Mutating an antibody Fv against the BRCT domain of Porphyromonas gingivalis DNA ligase

Target BRCT domain: AVSNRLAGKTVVISGTFEKRSRDEYKAMVEDNGGRMAGSVSSKTSFILAGSDMGPSKREKAEKLGVRLMSEEEFLRLIEE

Starting Fv, numbered sequentially along each chain: VH: QITLKESGPTLVKPTQTLTLTCTFSGFSLSTIGFDASWIRQPPGKALEWLASIFWNDIKDYNPSLKSRLTVTKDTSKNQVVLTMTNMDPVDTATYYCARDENFRFDYWGQGTLVTVSS VL: DIQMTQSPSSLSTSVGDRVTITCRASQDIDDFLAWYQQKPGKAPKLLIYDAKKLASGVASRFSGSGSGTDFTFTISSLQPEDVATYFCQQNYDDDFTFGQGTKLEIK

Predicted structure:
């Protein structure tokens, strides 16, 4: 990993993004010590949420209290 | 060179508890983003994930087996330990430890066959 | 559990042939799929992750494709050392599962 900024975090990526591809964001999560998952669970730290995030993932996130993080918020978190 | 080696008993009786140890060489279990997992393979059957223990000591278990499994880690010995209670003949399998990065298992031990029979 | 079904269960072909193995997930798993090679008596070896990315040190004759529910693993030109059983594995959810395997032999 390039950094430990996301150490101990499990991230789900959902939706469409303006600045980078989904694959680029997956790499950024892993490069910063995070884990990638495809489905939302009680172990999910946050969802990196794009513009067309599906309603079932949104509903599950609300039920489980999982934070939605915008593309801009995520980039601020990673950038130094 | 990264290597993993499973050790423990090769024969257990039904109802006994199995304890297996995985020793890592050439790689530290404290490395960020890399975890340890236990996976088994009954003779002639598919691989089955059992448990993972993350670099930061978070644990995850196969939900169908969770009540029988415990995984722990000793980073000073560079070892991971799996305990599985109430063994049954259907649990006869080759047990592997593996290094994982996001549940992609890039290095595996050679495996140890554990036979459960009376 | 997400079930992973491989096809065919076995196949026998000649050195130099193109080999195709498929894996179907019981639900959409995006690209959260890996392929492993397991030679007789040995532990599995990771070949492909994220459906199409080659693991470090893996020969370029191996490739993967697909997303969603249908995935394909290809050996572009079969070599004698490729005799093995091949498995797919999903890591989409917290309950990781493997395909039953495809046994590959040389005629």
């Amino acid at each position: 990993a390039v950094s430990n900024r996301l150490a101990g975090k499990t991230v789900v990526i959902s939706g469409t993004f303006e600045k980078r591809s989904r694959d680029e964001y997956k790499a950024m999560v892993e490069d910063n010590g995070g884990r990638m998952a495809g489905s939302v669970s009680s172990k999910t730290s946050f969802i990196l949420a794009g513009s067309d995030m599906g309603p079932s993932k949104r509903e599950k996130a609300e039920k489980l209290g999982v934070r939605l993080m915008s593309e801009e918020e995520f980039l601020r978190l990673i950038e130094e | 060179q990264i290597t993993l080696k499973e050790s423990g008993p090769t024969l257990v009786k039904p109802t006994q508890t199995l304890t297996l140890t995985c020793t890592f060489s050439g790689f530290s279990l404290s490395t960020i983003g890399f975890d340890a997992s236990w996976i088994r393979q009954p003779p002639g059957k598919a691989l089955e994930w059992l448990a993972s223990i993350f670099w930061n000591d978070i644990k995850d278990y196969n939900p169908s087996l969770k009540s029988r499994l415990t995984v722990t880690k000793d980073t000073s010995k560079n070892q991971v330990v799996l305990t599985m209670t109430n063994m049954d003949p259907v649990d006869t399998a080759t047990y592997y430890c593996a290094r994982d990065e996001n549940f992609r298992f890039d290095y595996w031990g050679q495996g140890t066959l554990v036979t459960v029979s009376s | 559990d997400i079930q992973m079904t491989q096809s065919p269960s076995s196949l026998s072909t000649s050195v130099g042939d193109r080999v195709t193995i498929t894996c179907r997930a019981s639900q959409d798993i995006d690209d959260f799929l890996a392929w492993y090679q397991q030679k007789p008596g040995k532990a599995p070896k990771l070949l492909i992750y994220d459906a199409k990315k080659l693991a470090s040190g893996v020969a370029s004759r191996f490739s993967g494709s697909g997303s969603g529910t249908d995935f394909t693993f290809t050996i572009s030109s079969l070599q004698p050392e490729d005799v093995a059983t091949y498995f797919c594995q999903q890591n989409y959810d917290d309950d990781f599962t493997f395909g039953q395997g495809t046994k590959l032999e040389i005629k």

All structures and outcomes here are computed, so the verdicts reflect predicted interface scores and not measured affinities.

1. Light-chain D30E is predicted to be beneficial and becomes the current lead. Asp30 forms a salt bridge with target Arg22. Glu30 keeps it and adds one to target Lys57, probably because the extra methylene lets the carboxylate reach both. Elsewhere, heavy-chain Phe103 gains contact with target Met36, while light-chain Tyr92 loses a hydrogen bond to the target Gly38 backbone.

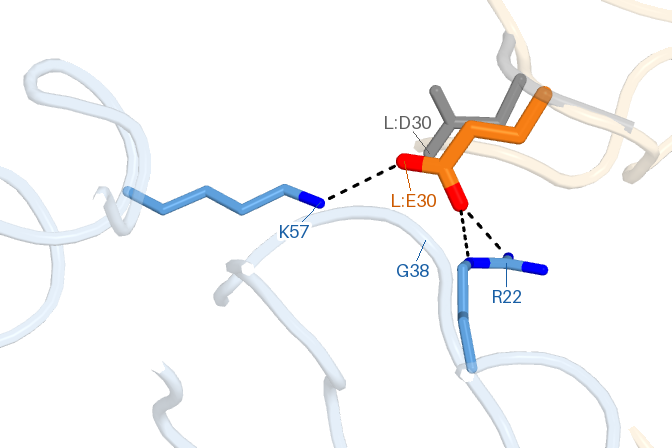
Light-chain D30E with target Arg22, Gly38 and Lys57, showing the old side chain in gray, the new one in orange and target residues in blue. Dashes in these pictures mark polar contacts in a single prediction; the discussion ignores those that don't recur across predictions.

2. Heavy-chain F103W is neutral by the score and is not kept. Phe103 rests against target Arg35, Met36 and Ala37, whereas the bulkier indole retains only Arg35. New contacts may offset this: heavy-chain Asn102 meets target Met36, and light-chain Asp94 hydrogen-bonds to target Ser41.

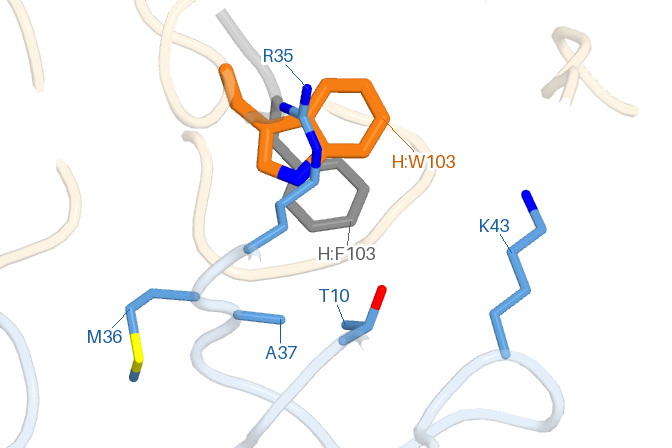
Heavy-chain F103W with target Arg35, Met36 and Ala37.

3. Heavy-chain D35Q is far superior by the score and takes over as the current lead. A salt bridge to target Arg35 gives way to a hydrogen bond and packing against the same residue, suggesting that reach matters more here than charge. Light-chain Lys52 also gains a salt bridge to target Asp23, while heavy-chain Phe54 loses contact with target Arg35.

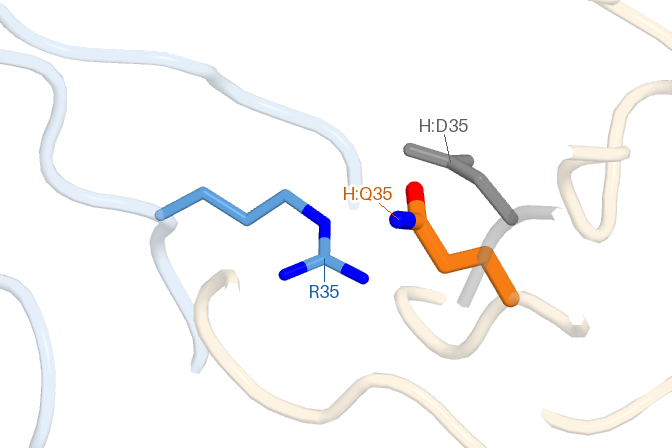
Heavy-chain D35Q with target Arg35.

4. Heavy-chain F34M is predicted to be neutral, so the current lead stands. Phe34 only grazes target Arg35 and methionine makes no lasting contact, so little seems to be at stake.

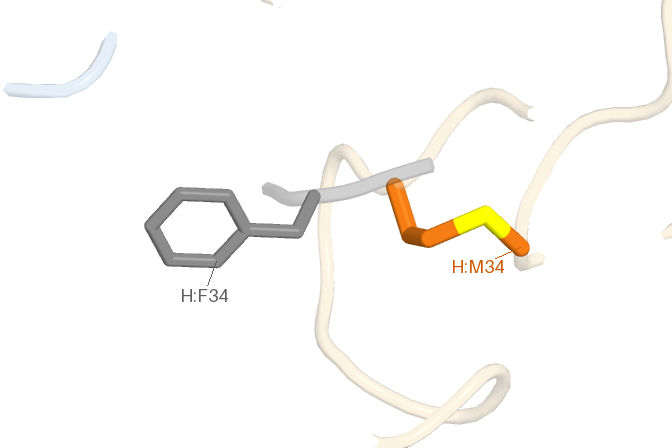
Heavy-chain F34M, with no target residue near enough to show.

5. Heavy-chain I32K + N102D is predicted to be strongly deleterious and is discarded. In the current lead, Ile32 lies against target Ala7, while Asn102 touches target Glu30 and hydrogen-bonds to the backbone of target Gly34 and Met36. The mutant cannot be placed reliably on the target. Aspartate would remove the amide donor and put negative charge beside target Glu30, a plausible cause, but the lysine could also be responsible.

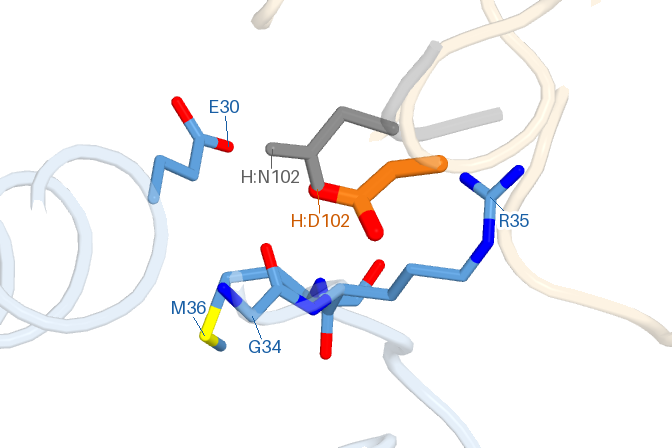
Heavy-chain N102D, overlaid on the earlier design's pose, with target Glu30, Gly34, Arg35 and Met36.

6. By the score, heavy-chain R104N is far inferior, and arginine stays. Arg104 forms a salt bridge with Glu30 on a target helix, while the shorter, uncharged asparagine finds no steady partner. That ion pair appears to be an anchor, and a new contact between heavy-chain Asn102 and target Met36 does not make up for it.

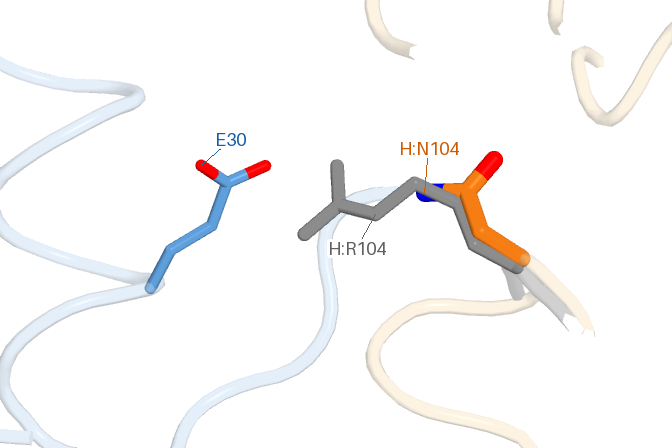
Heavy-chain R104N with target Glu30.

7. Heavy-chain G33N + F54L is superior by the score, and both mutations are carried forward. Glycine only brushes target Gly8 and Arg35, whereas Asn33 sits against target Gly33 and hydrogen-bonds to its backbone, a natural role for an amide beside a loop. Leu54 contacts target Arg35, which Phe54 no longer does. These gains apparently outweigh the packing lost by heavy-chain Trp55 on target Gly8 and by heavy-chain Phe103 on target Met36 and Ala37. Neither mutation can be credited alone.

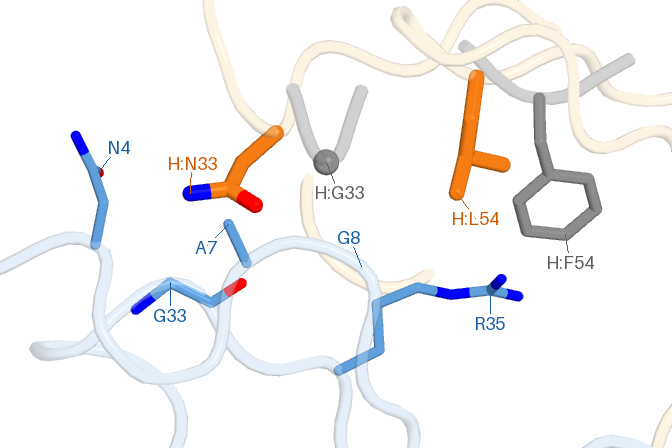
Heavy-chain G33N + F54L with target Gly8, Gly33 and Arg35.

8. Heavy-chain Q35E + light-chain D95N scores about level with the current lead and is not adopted. Glu35 replaces glutamine's hydrogen bond and packing with a salt bridge to the same target Arg35. Light-chain position 95 has no steady contact either way. Since glutamate and glutamine are equally long, this fits a preference for reach at heavy-chain position 35.

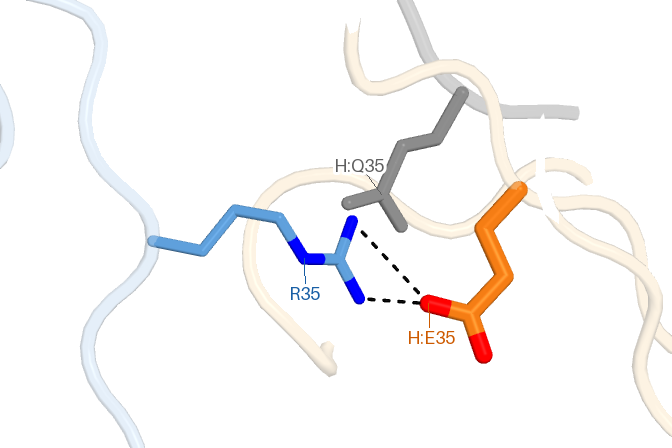
Heavy-chain Q35E with target Arg35.

9. Heavy-chain F34M, now beside Asn33, is again predicted to be neutral and is left out. Neither side chain engages the target. Contacts shift elsewhere, with heavy-chain Phe103 regaining target Met36 and Ala37, but to no net benefit.

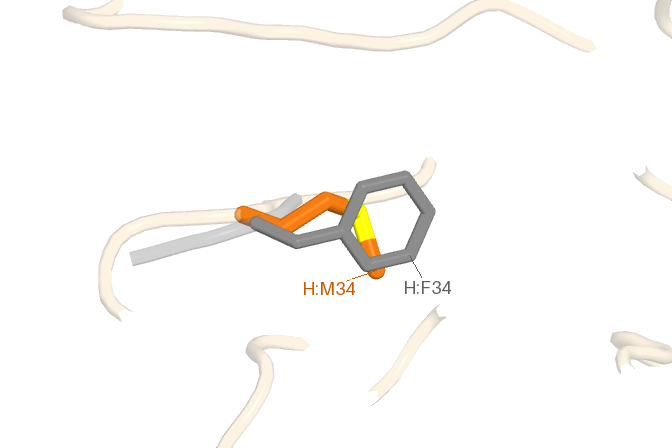
Heavy-chain F34M, with the old binder overlaid on the new pose and no target residue in range.

10. Light-chain D95N alone makes no real difference to the score, so aspartate remains. Neither residue holds a target contact, which probably explains why the charge is dispensable in this background.

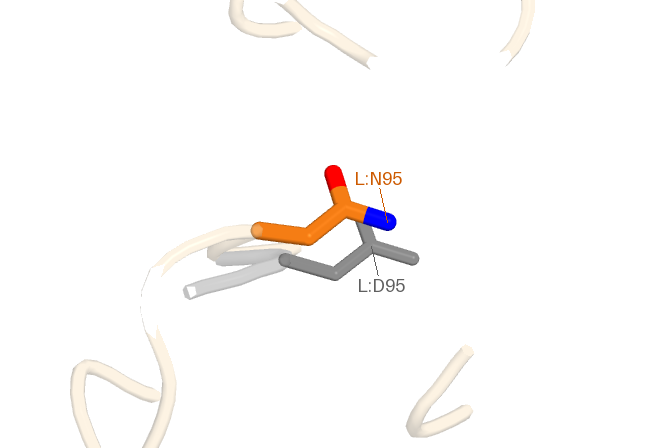
Light-chain D95N, with no target residue close enough to draw.

11. Heavy-chain N33D + Q35E + D106A with light-chain D94P is far inferior by the score and is dropped. Asp33 loses asparagine's packing and backbone hydrogen bond at target Gly33 and merely skims target Ala1. Glu35 pairs with target Arg35, Pro94 settles against target Ala37 and Lys43, and light-chain Lys52 loses its bridge to target Asp23. The missing amide donor at heavy-chain position 33 is one suspect. Position 106 has no steady target contact, but D106A could alter the shape of CDR-H3.

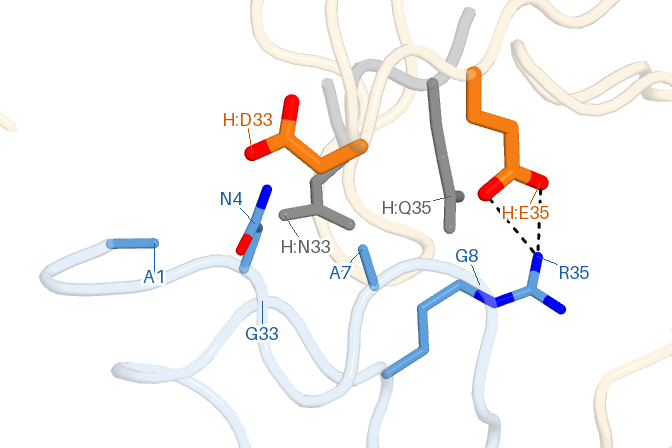
Heavy-chain N33D + Q35E with target Ala1, Gly33 and Arg35.

12. Heavy-chain L54F + D60S with light-chain D50F + Y92I is predicted to be highly deleterious and is rejected. No reliable binding mode emerges, so only the old contacts offer clues. Leu54 touches target Arg35, Asp60 forms salt bridges with target Arg35 and Lys43, and Asp50 pairs with target Lys26. Tyr92 lies along target Gly38 and Ser39, bonded backbone to backbone. Removing acids that face basic residues could well be costly, but the blame cannot be divided.

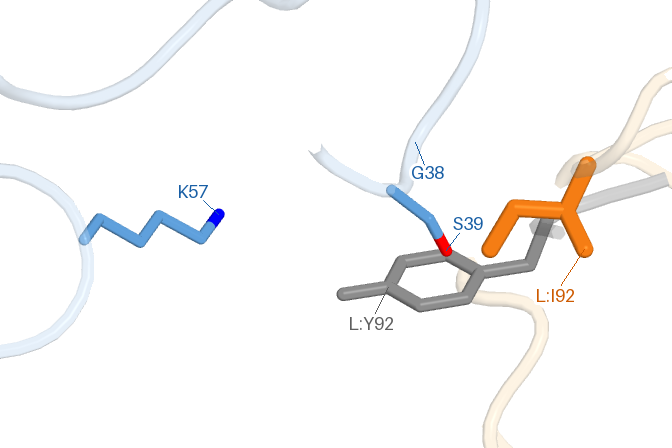
Light-chain Y92I with target Gly38, Ser39 and Lys57.

13. Heavy-chain N102L is inferior by the score, and the current lead holds. Asn102 hydrogen-bonds to target Glu30 and the Met36 backbone, and rests against target Arg35 and Met36. Leucine only leans on target Glu30. It is similar in size but nonpolar, so this spot seems to prefer an amide.

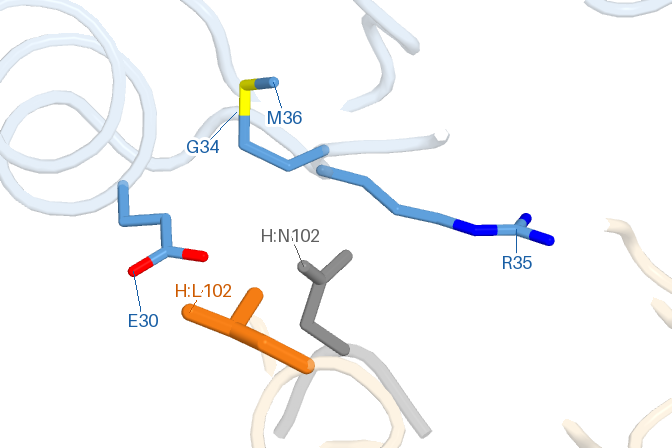
Heavy-chain N102L with target Glu30, Gly34, Arg35 and Met36.

14. The mutant combining heavy-chain I32Y + R104N with light-chain D50T + D94E is far inferior by the score and is set aside. Its placement is too uncertain to read contacts from. Ile32 and Asp94 make only glancing contacts in the current lead, but Arg104 and Asp50 form salt bridges with target Glu30 and Lys26, respectively. Given mutant 6, R104N could explain the drop, leaving the other effects unknown.

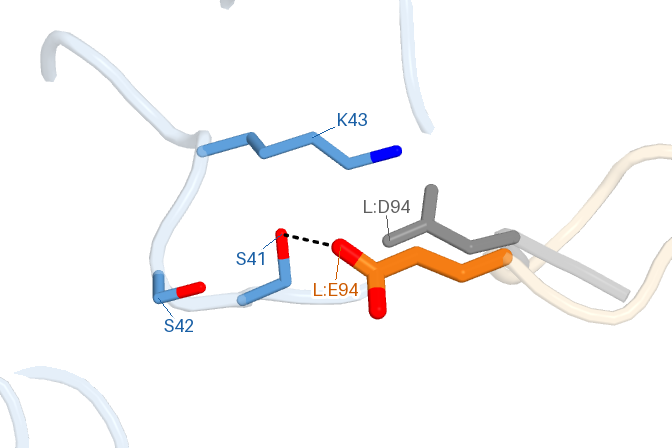
Light-chain D94E with target Ser41, Ser42 and Lys43.

15. Light-chain D31G is predicted to be deleterious and is not kept. Asp31 bridges to target Arg22 and Lys26 while sitting near the like charge of target Asp23. Glycine removes attraction and repulsion together, and the result suggests that the attraction counts for more.

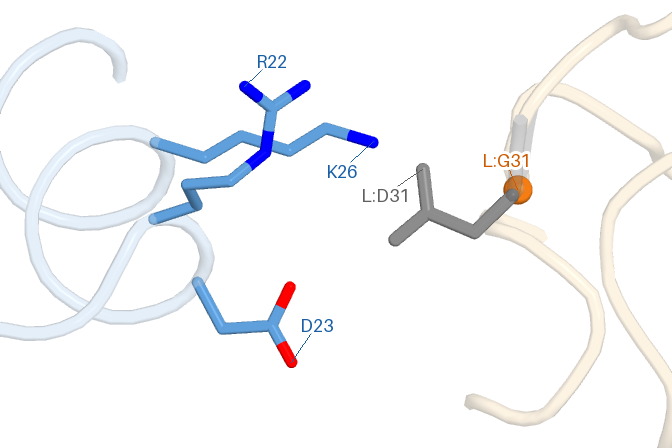
Light-chain D31G with target Arg22, Asp23 and Lys26.

16. Heavy-chain I32V + light-chain D95N comes out neutral by the score, leaving the current lead unchanged. Val32 nestles against target Asn4, where isoleucine only grazes target Asn4 and Ala7, and Asn95 again finds no partner. Light-chain Asp94 gains a hydrogen bond to target Ser41, with no evident payoff.

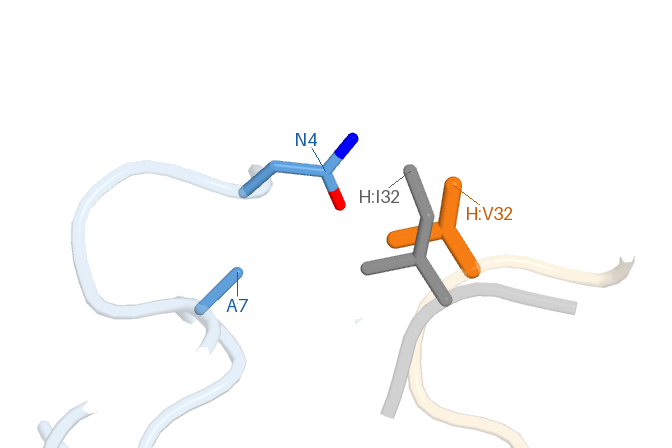
Heavy-chain I32V with target Asn4 and Ala7.

17. Heavy-chain I32V + Q35E + D100L with light-chain D94P is predicted to be beneficial and becomes the current lead. Val32 touches target Asn4, and Glu35 forms a salt bridge with target Arg35. Pro94 lays its ring against target Ala37 and Lys43, where aspartate hardly made contact. Position 100 has no steady contact before or after, so any effect there is presumably indirect. Elsewhere in the heavy chain, Trp55 gains target Ala7 and Gly8 and Phe103 gains target Thr10, while Asn102 loses its hydrogen bonds to target Glu30 and Met36 and its contact with target Arg35. No single mutation can claim the gain. Q35E and D94P also occur in mutant 11, which points toward N33D or D106A as the problem there.

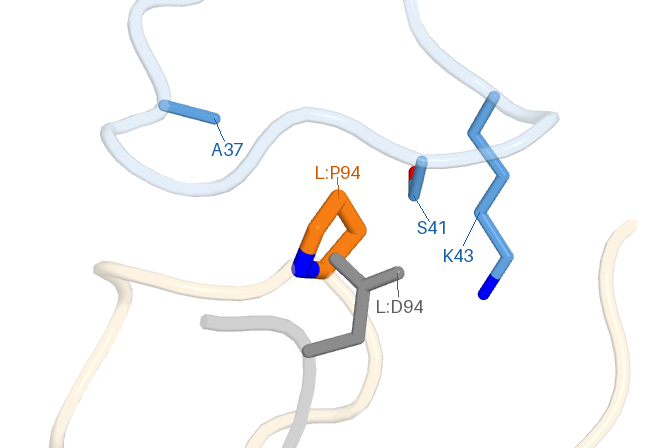
Light-chain D94P with target Ala37, Ser41 and Lys43.

Mutant 17 is the best design overall, far superior to the start by the score and with a confidently predicted interface. Relative to the start, it carries heavy-chain I32V + G33N + D35E + F54L + D100L and light-chain D30E + D94P.

Final sequence: VH: QITLKESGPTLVKPTQTLTLTCTFSGFSLSTVNFEASWIRQPPGKALEWLASILWNDIKDYNPSLKSRLTVTKDTSKNQVVLTMTNMDPVDTATYYCARLENFRFDYWGQGTLVTVSS VL: DIQMTQSPSSLSTSVGDRVTITCRASQDIEDFLAWYQQKPGKAPKLLIYDAKKLASGVASRFSGSGSGTDFTFTISSLQPEDVATYFCQQNYDPDFTFGQGTKLEIK

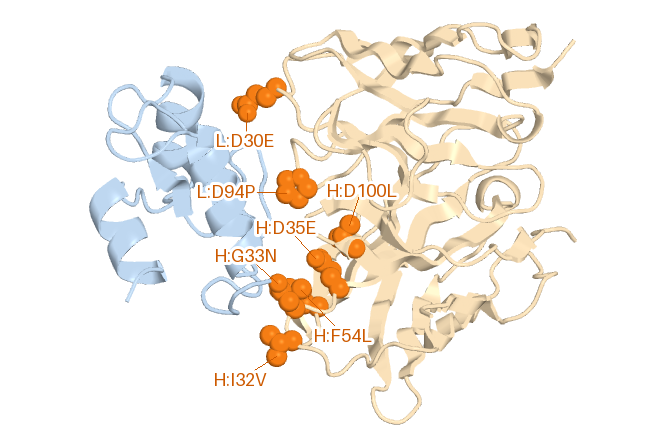
The final complex, with the target in pale blue, the binder in pale orange and side chains that differ from the start as orange spheres.

The predictions favor a binder that complements the charges on the target's helices. Light-chain Glu30 reaches target Arg22 and Lys57, light-chain Asp31 and Asp50 meet target Lys26, and heavy-chain Arg104 pairs with target Glu30. Opposite target Arg35, heavy-chain position 35 does best with the length of glutamine or glutamate.

Along the target's loops, they favor amides and close packing. Heavy-chain Asn33 bonds to the backbone of target Gly8 and Gly33. At heavy-chain position 102, asparagine is preferred to leucine, although its hydrogen bonds do not persist in every model. Heavy-chain Trp55 covers target Ala7 and Gly8, while heavy-chain Phe103 and light-chain Phe32, Tyr92 and Pro94 cover the target from Arg35 to Ser39. Heavy-chain Asp60 and light-chain Asp95 contact target Lys43, though the latter's charge was dispensable earlier.

The changes to avoid, by these predictions, are removing the charge of heavy-chain Arg104 or light-chain Asp31 and making heavy-chain position 102 hydrophobic. Aspartate at heavy-chain position 33 or 102, and replacement of light-chain Asp50 or Tyr92 or heavy-chain Asp60 or Asp106, are suspect only from combined mutants. Tryptophan at heavy-chain position 103 and methionine at heavy-chain position 34 bring no predicted gain.